Changing a minibinder against a HIT family protein

The target is a HIT family protein, or possibly one domain of it: MATIFTKIINGEIPGTFVYQDDVCVAFLDVSPMTEGHTMVVPREEISHWIDADQDLLDHLMAVARQIGRAQQEALDCERIGLLVVGYEVPHLHIHVLPTNSMDDFDISDRAPMQTPEQLAGPAEKIRRALERKS

The binder starts from this sequence: MTLDERFNELLASFLKIADNGGKYSEEEKEELESKASKFLKEWVKEYGSEDGKKKPSEEENKQYAVAMAIIYWLDAGMDFNKVLEVLNQ

A model of the two together, with the target as the first chain:
Amino acid sequence: MATIFTKIINGEIPGTFVYQDDVCVAFLDVSPMTEGHTMVVPREEISHWIDADQDLLDHLMAVARQIGRAQQEALDCERIGLLVVGYEVPHLHIHVLPTNSMDDFDISDRAPMQTPEQLAGPAEKIRRALERKS
Amino acid sequence: MTLDERFNELLASFLKIADNGGKYSEEEKEELESKASKFLKEWVKEYGSEDGKKKPSEEENKQYAVAMAIIYWLDAGMDFNKVLEVLNQ
């Protein structure tokens, strides 16, 4: 059974993408912890990040860094946070979070479910920043 | 089928499950996911800020949020009561 993230990758469920390549995608979280909260997700379904091949982890981290640099340029944040959790969706995903304090890491304090229209502003800013760096 | 008709079918299926305490069979899960997916796909074709798309009302945004919350409940560990909160806002 495909995970919700595979369904988003395949277009069965809408996603607000900011990056895609042959190995992975990046799209915005629909209930963001902070503005611009992005997930980097491999196309391969791997449940737990420590079971992923080293080459895949290296690639995902490189993409996460590119996303984080774009977020720092495009959004008002002091630091970029990273989380890998995996209890809710058993598909490896790196949370890349624009942050300004430790309070921004409160998983229980999320925005209400967002539509693509509501996510479009932050997504466009991140996409533009990514294009300037390429 | 119109977006309103799709949403009403999705909602009717969800409410039947809600009346049963949120318990569902594999067949009910698959049907509910299919209805939510079809609704969401058509929603994004019609609404947005681009030329040729309509700006969604608050009600239309709520419908999207409900359909997405159903998907997250079924596939991403979202609590059933969170779906009810979205529906009743």

All structures and binding outcomes here are computer predictions, not measurements.

How does the binder fare with Ala65Phe + Met68Glu? It comes out behind the starting sequence in the prediction. Phe65 extends alanine's contact with target Met113 to Gln114, Thr115 and Gln118, while Glu68 keeps Met113 and trades the target's Ile13 for Val30. Placing a charge among these nonpolar side chains is a plausible cost, although either change could be responsible.

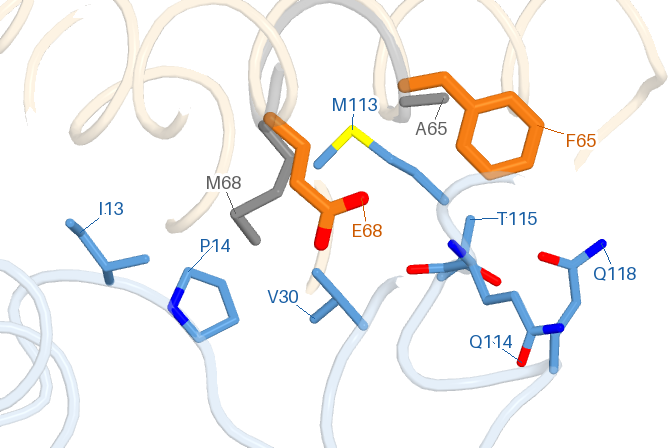
Ala65Phe and Met68Glu near target Ile13, Val30, Met113 and Thr115, with old side chains gray, new ones orange and target residues blue. Throughout, dashed lines are the polar contacts of just the one model drawn; the description keeps to bonds found in a majority of the models.

What follows from Trp43Gln + Met68Ile in the starting sequence? Predicted affinity decreases sharply. Trp43 rests against target Thr115, whereas glutamine finds no lasting partner. Ile68 retains target Met113 but misses Ile13, and the binder's Ala65 also loses Met113. Giving up both a broad ring and methionine's reach probably leaves the surfaces poorly fitted.

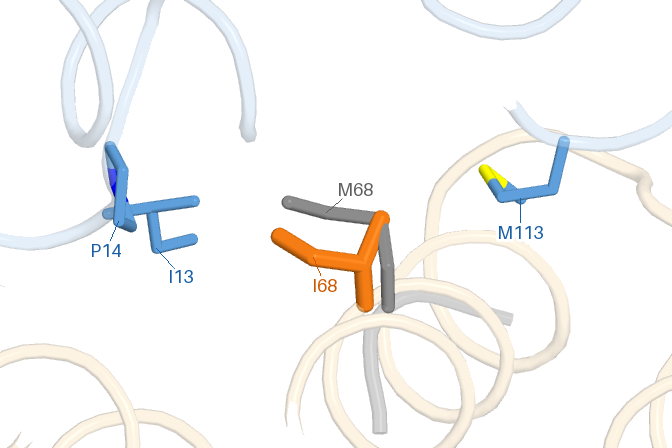
Met68Ile with target Ile13, Pro14 and Met113.

What is the effect of Pro56Ala + Met78Leu? The prediction is about level with the parent sequence, still the starting one. Both loop positions loosen their hold: Ala56 only grazes target Glu117, and Leu78 only grazes target Met113. The original contacts seem to contribute little, and neither change is kept.

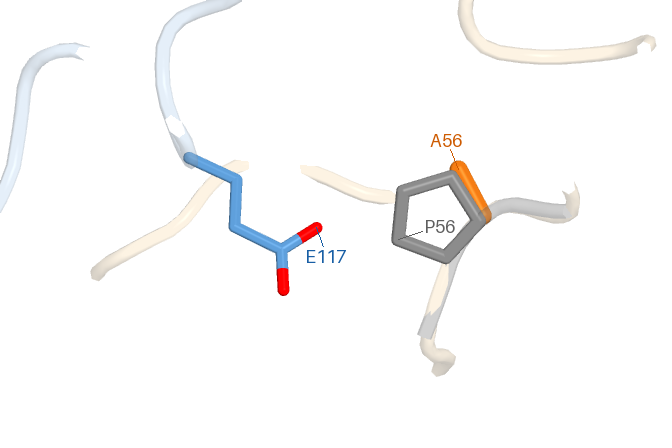
Pro56Ala beside target Glu117.

How does Ala76Asp compare? This design comes out behind in the prediction. The small loop alanine sits against target Ile4, while aspartate gives up that contact and lies at the edge of target Glu88. Exchanging a nonpolar contact for a negative charge near another acid likely explains the decline.

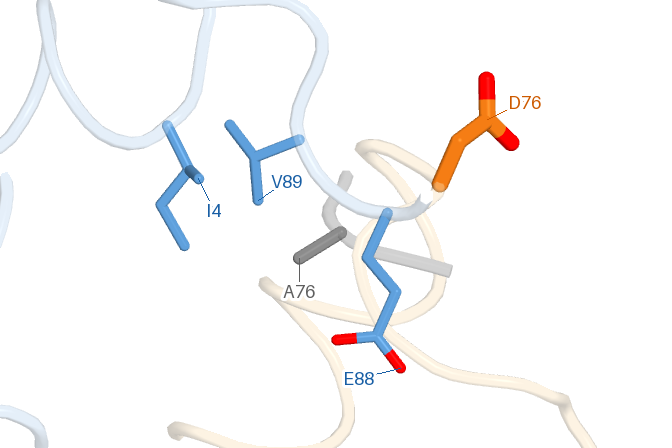
Ala76Asp with target Ile4, Glu88 and Val89.

What does Asp75Leu do? Predicted affinity increases. Asp75, on the binder's third helix, forms a salt bridge with target Lys7; leucine instead lies against both Lys7 and Ile4. Lysine has a long hydrocarbon stem, and covering it together with isoleucine appears to be worth more than the charge pair, even though the binder's Ser37 also loses its hydrogen bond to the backbone of target Glu12. Leu75 joins the parent sequence.

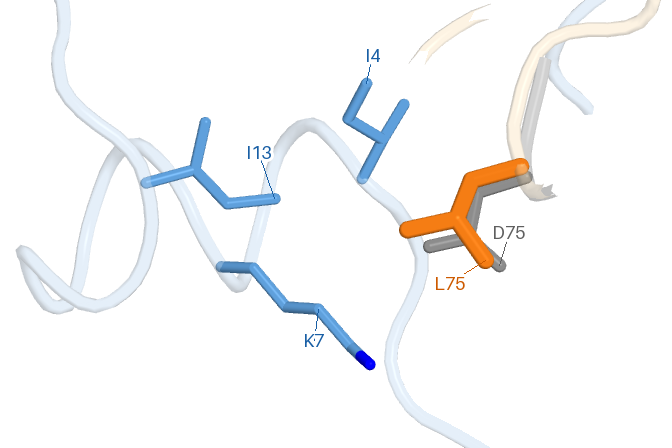
Asp75Leu with target Ile4, Lys7 and Ile13.

Where does Pro56Asp + Ala76Glu stand against this parent sequence? It falls far behind in the prediction. Asp56 keeps little of proline's contact with target Glu117 and brings a like charge near it. Glu76 stays against target Ile4, hydrogen bonds to its backbone and reaches Val89. Those additions do not rescue the design, perhaps because both new acids sit in unfavorable surroundings.

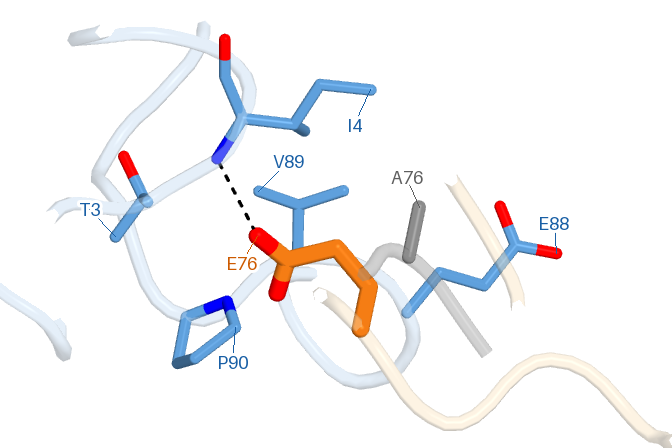
Ala76Glu with target Ile4, Glu88 and Val89.

What happens with Tyr64Ile? Predicted affinity drops steeply. Tyr64, in the third helix, lies across target Thr115 and Pro116, but isoleucine reaches neither and merely brushes Pro14. Elsewhere the binder's Glu33 loses its salt bridge to target Lys7, and its Ile71 leaves target Ile4. A short, branched side chain apparently cannot replace the broad ring, and the disturbance spreads across the interface.

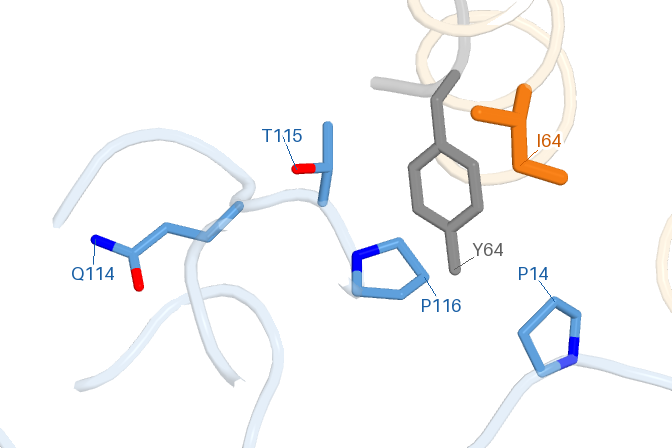
Tyr64Ile with target Pro14, Thr115 and Pro116.

How does the design with Leu40Phe + Ala69Gly perform? It comes out behind in the prediction. Phe40, in the second helix, meets target Pro14 as leucine does, and position 69 hardly reaches target Met113 in either form. However, the binder's Glu33, Lys41 and Trp43 lose their respective contacts with target Lys7, Glu12 and Pro116. The bulky ring may shift this helix, or glycine may loosen the third.

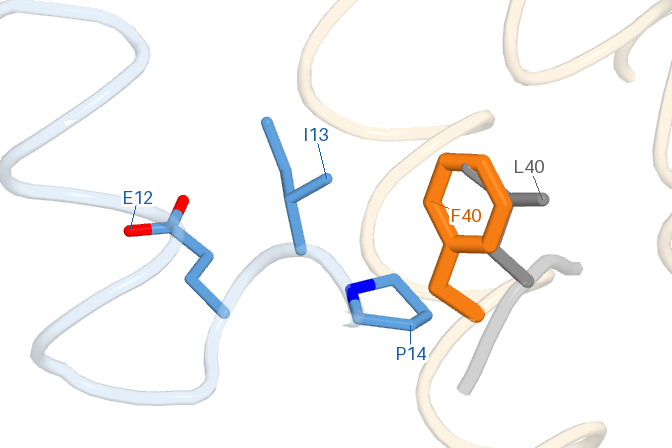
Leu40Phe with target Glu12, Ile13 and Pro14.

And what of Ala69Gly alone? Predicted affinity is essentially unchanged. Glycine, like alanine, has only marginal contact with target Met113, so the missing methyl group seems unimportant. This points to Leu40Phe as the likely cause of the previous decline. The parent sequence keeps Ala69.

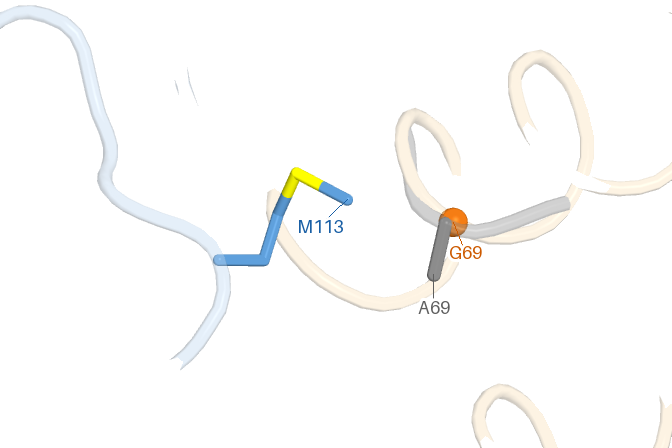
Ala69Gly beside target Met113.

What comes of Met68Phe + Leu75Ala? The prediction puts it far behind the parent sequence. Phe68 preserves methionine's contacts with target Ile13 and Met113 and adds Val30. Ala75 still touches target Ile4 but cannot reach Lys7, and the neighboring binder residue Ala76 loses Ile4. Thinner coverage here is a reasonable explanation, though a poor fit of the rigid ring at 68 may also contribute.

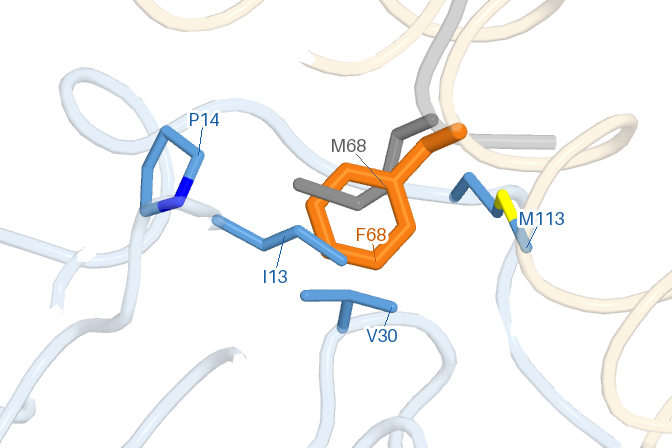
Met68Phe with target Ile13, Val30 and Met113.

How does Glu26Asp + Leu75Tyr turn out? Predicted affinity decreases. Shortening Glu26 removes only a faint contact with target Met1. Tyr75 keeps target Lys7 but loses Ile4, and the binder's Glu33 now sits close to the like charge of target Glu12. Position 75 seems to need a shape that meets Ile4 and Lys7 together, although the two changes are not separated here.

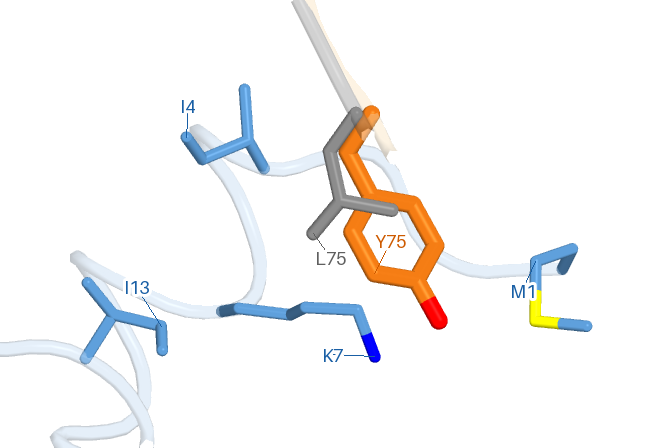
Leu75Tyr with target Met1, Ile4 and Lys7.

What is the result of Leu40Met + Asn61Arg? The design comes out ahead in the prediction. In the parent sequence, Asn61 touches target Thr115 and hydrogen bonds to Glu117. Arginine keeps Thr115, reaches Gln118 and forms a salt bridge with Glu117, as suits a long, positive side chain. Flexible Met40 retains target Pro14, while the binder's Lys41 and Val44 gain contacts with target Pro14 and Pro116, respectively. The charge pair is an attractive explanation, but neither change is tested alone. Both enter the parent sequence.

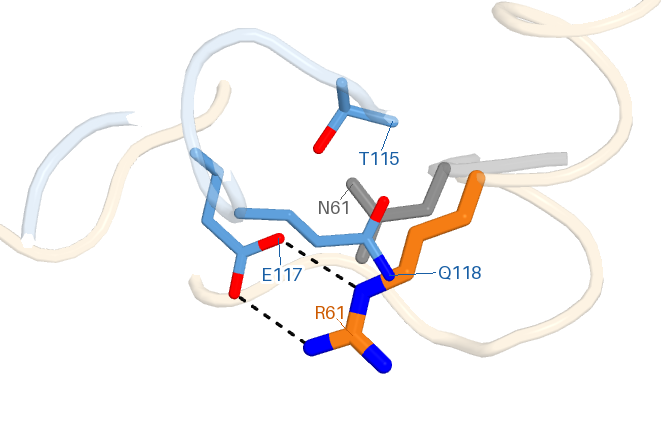
Asn61Arg with target Thr115, Glu117 and Gln118.

What does Pro56Tyr do in this background? Predicted affinity decreases. Tyrosine maintains proline's contact with target Glu117 and adds hydrogen bonds to Thr115 and Glu117. These are also partners of the binder's Arg61, which loses both its Thr115 contact and its salt bridge. The new side chain appears to displace a more valuable interaction.

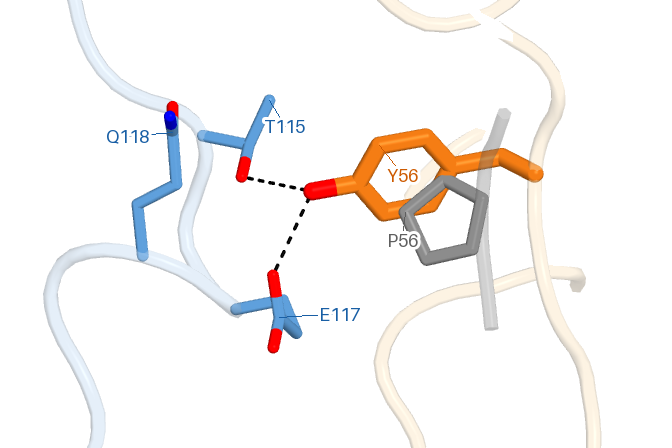
Pro56Tyr with target Thr115, Glu117 and Gln118.

How does Ser37Ile compare with the parent sequence? The two are roughly even in the prediction. Ser37, on the second helix, only skims target Glu12 and Ile13, whereas isoleucine settles against Ile13. The pairing is chemically sensible, and the contacts do not explain why it brings no gain. Ser37 stays.

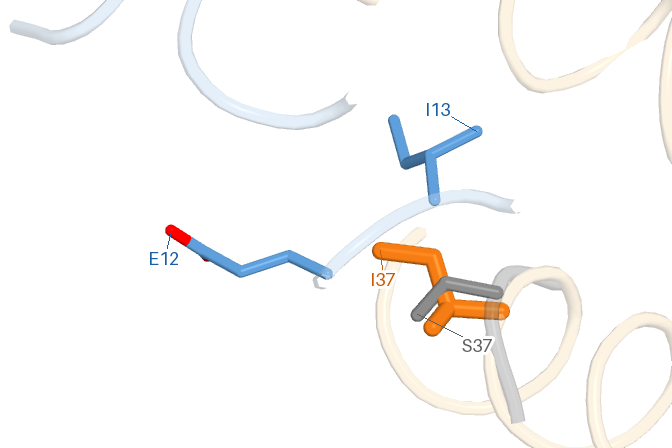
Ser37Ile with target Glu12 and Ile13.

What about Lys41Gln + Val86Ile? Predicted affinity holds about steady. Lys41 lies against target Glu12 and Pro14, and glutamine replaces these contacts with a hydrogen bond to the Glu12 backbone. Ile86, on the fourth helix, just reaches target Met113, which valine does not. This looks like an even exchange, and neither change is carried forward.

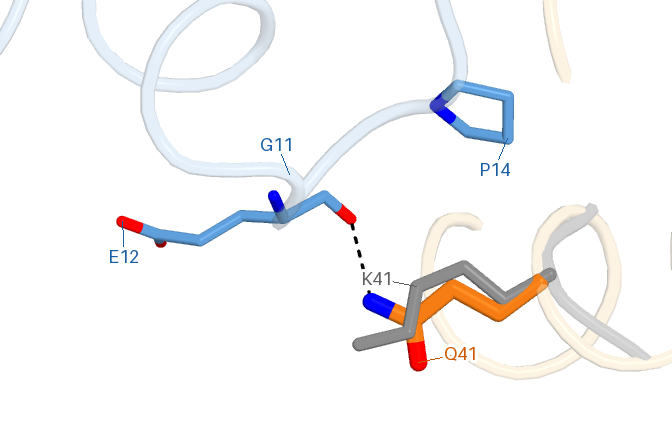
Lys41Gln with target Gly11, Glu12 and Pro14.

Where does Tyr64Trp + Tyr72Lys land? It roughly ties the parent sequence in the prediction. Trp64 preserves tyrosine's contacts with target Thr115 and Pro116, adds Pro14 and hydrogen bonds to the Gln114 backbone. Lys72 abandons the contacts Tyr72 makes with target Ile4, Val30 and Met113, and approaches the like charge of Arg110. A gain at 64 may cancel a loss at 72, or both effects may be small. The parent sequence keeps both tyrosines.

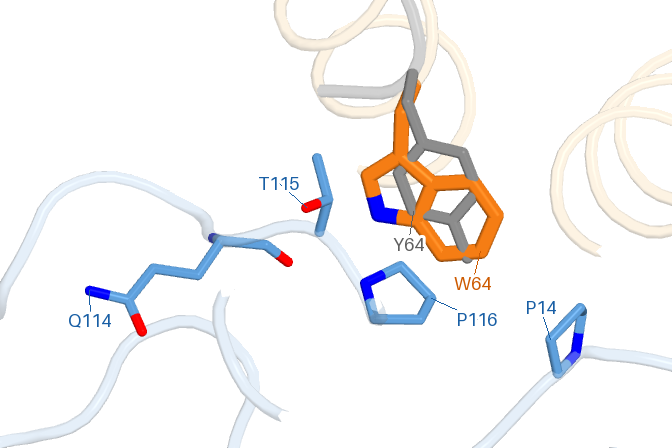
Tyr64Trp with target Pro14, Gln114, Thr115 and Pro116.

What is the outcome of Tyr64His? Predicted affinity decreases greatly. The variant yields no reliable bound arrangement, so its contacts cannot be compared with those of tyrosine at target Thr115 and Pro116. Histidine is aromatic but smaller and more polar. Taken with the isoleucine and tryptophan designs, this suggests that position 64 needs a large ring.

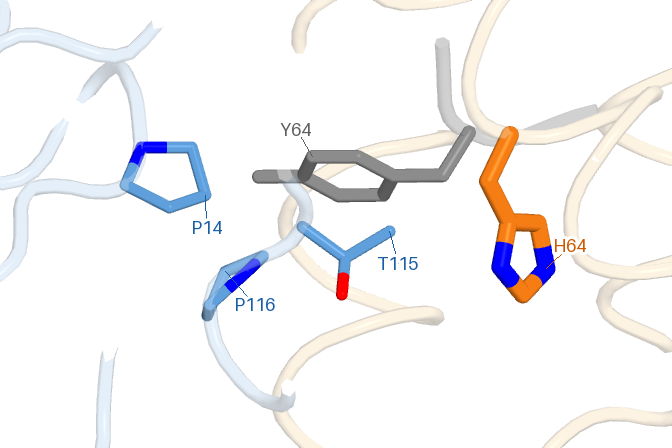
Tyr64His laid onto the parent sequence's pose, with target Pro14, Thr115 and Pro116.

How does the binder respond to Arg61Glu + Leu75Arg? It comes out far behind in the prediction. Glu61 still touches target Thr115 and Gln118 and hydrogen bonds to the latter, but the salt bridge to Glu117 is gone. Arg75 trades target Ile4 for Met1 and puts a positive charge beside Lys7. Each change now matches the charge of a nearby target residue, so both may contribute.

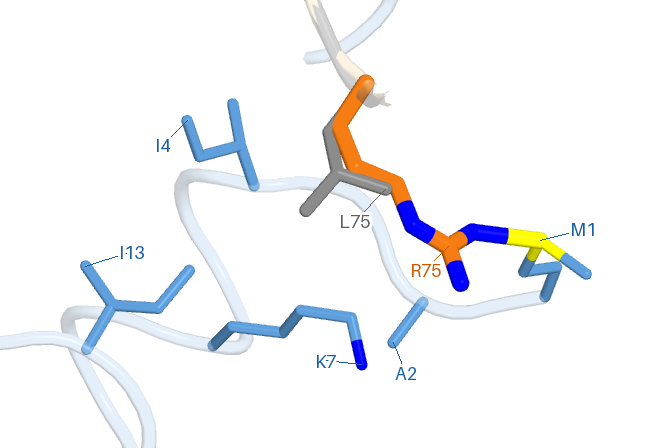
Leu75Arg with target Met1, Ile4 and Lys7.

The best design overall carries Leu40Met + Asn61Arg + Asp75Leu. It comes out ahead of the starting sequence in the prediction, with a confidently modelled interface.

Its sequence is: MTLDERFNELLASFLKIADNGGKYSEEEKEELESKASKFMKEWVKEYGSEDGKKKPSEEERKQYAVAMAIIYWLLAGMDFNKVLEVLNQ

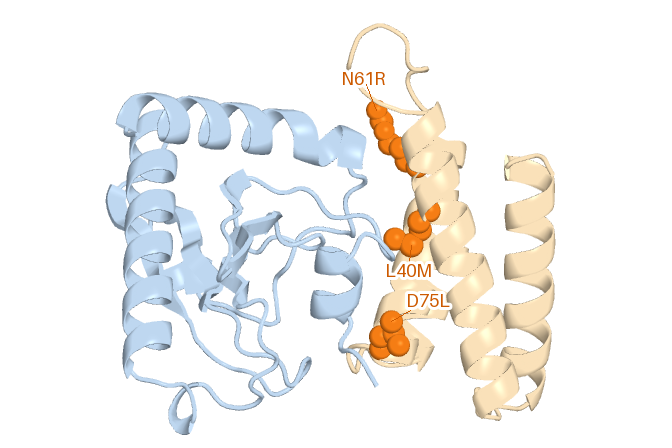
The whole final complex, with the target pale blue, the binder pale orange and side chains that differ from the start as orange spheres.

What, then, does this target want from a binder? The predictions most clearly favor a large aromatic ring at binder position 64, over target Thr115 and Pro116, and a medium-sized nonpolar side chain at 75, where leucine spans target Ile4 and Lys7. They also favor the combination of Arg61, paired with target Glu117, and flexible Met40 against target Pro14.

Around these, the favored design keeps Met68, Ile71, Tyr72 and Ala76 on the nonpolar patch formed by target Ile4, Ile13, Val30 and Met113. Its Trp43 and Val44 cover target Thr115, Pro14 and Pro116, and its Glu33 pairs with target Lys7. The separate value of most of these is untested, while binder positions 37, 41, 69 and 78 appear tolerant of the changes tried.

The predictions argue against smaller side chains at 64, an acid at 76, bulk at 56 that competes with Arg61, and probably phenylalanine at 40. With less certainty, because the changes come in pairs, they discourage replacing Trp43 or Met68 and placing like charges beside target Lys7 or Glu117. An added contact is favored only when it does not cost a better one.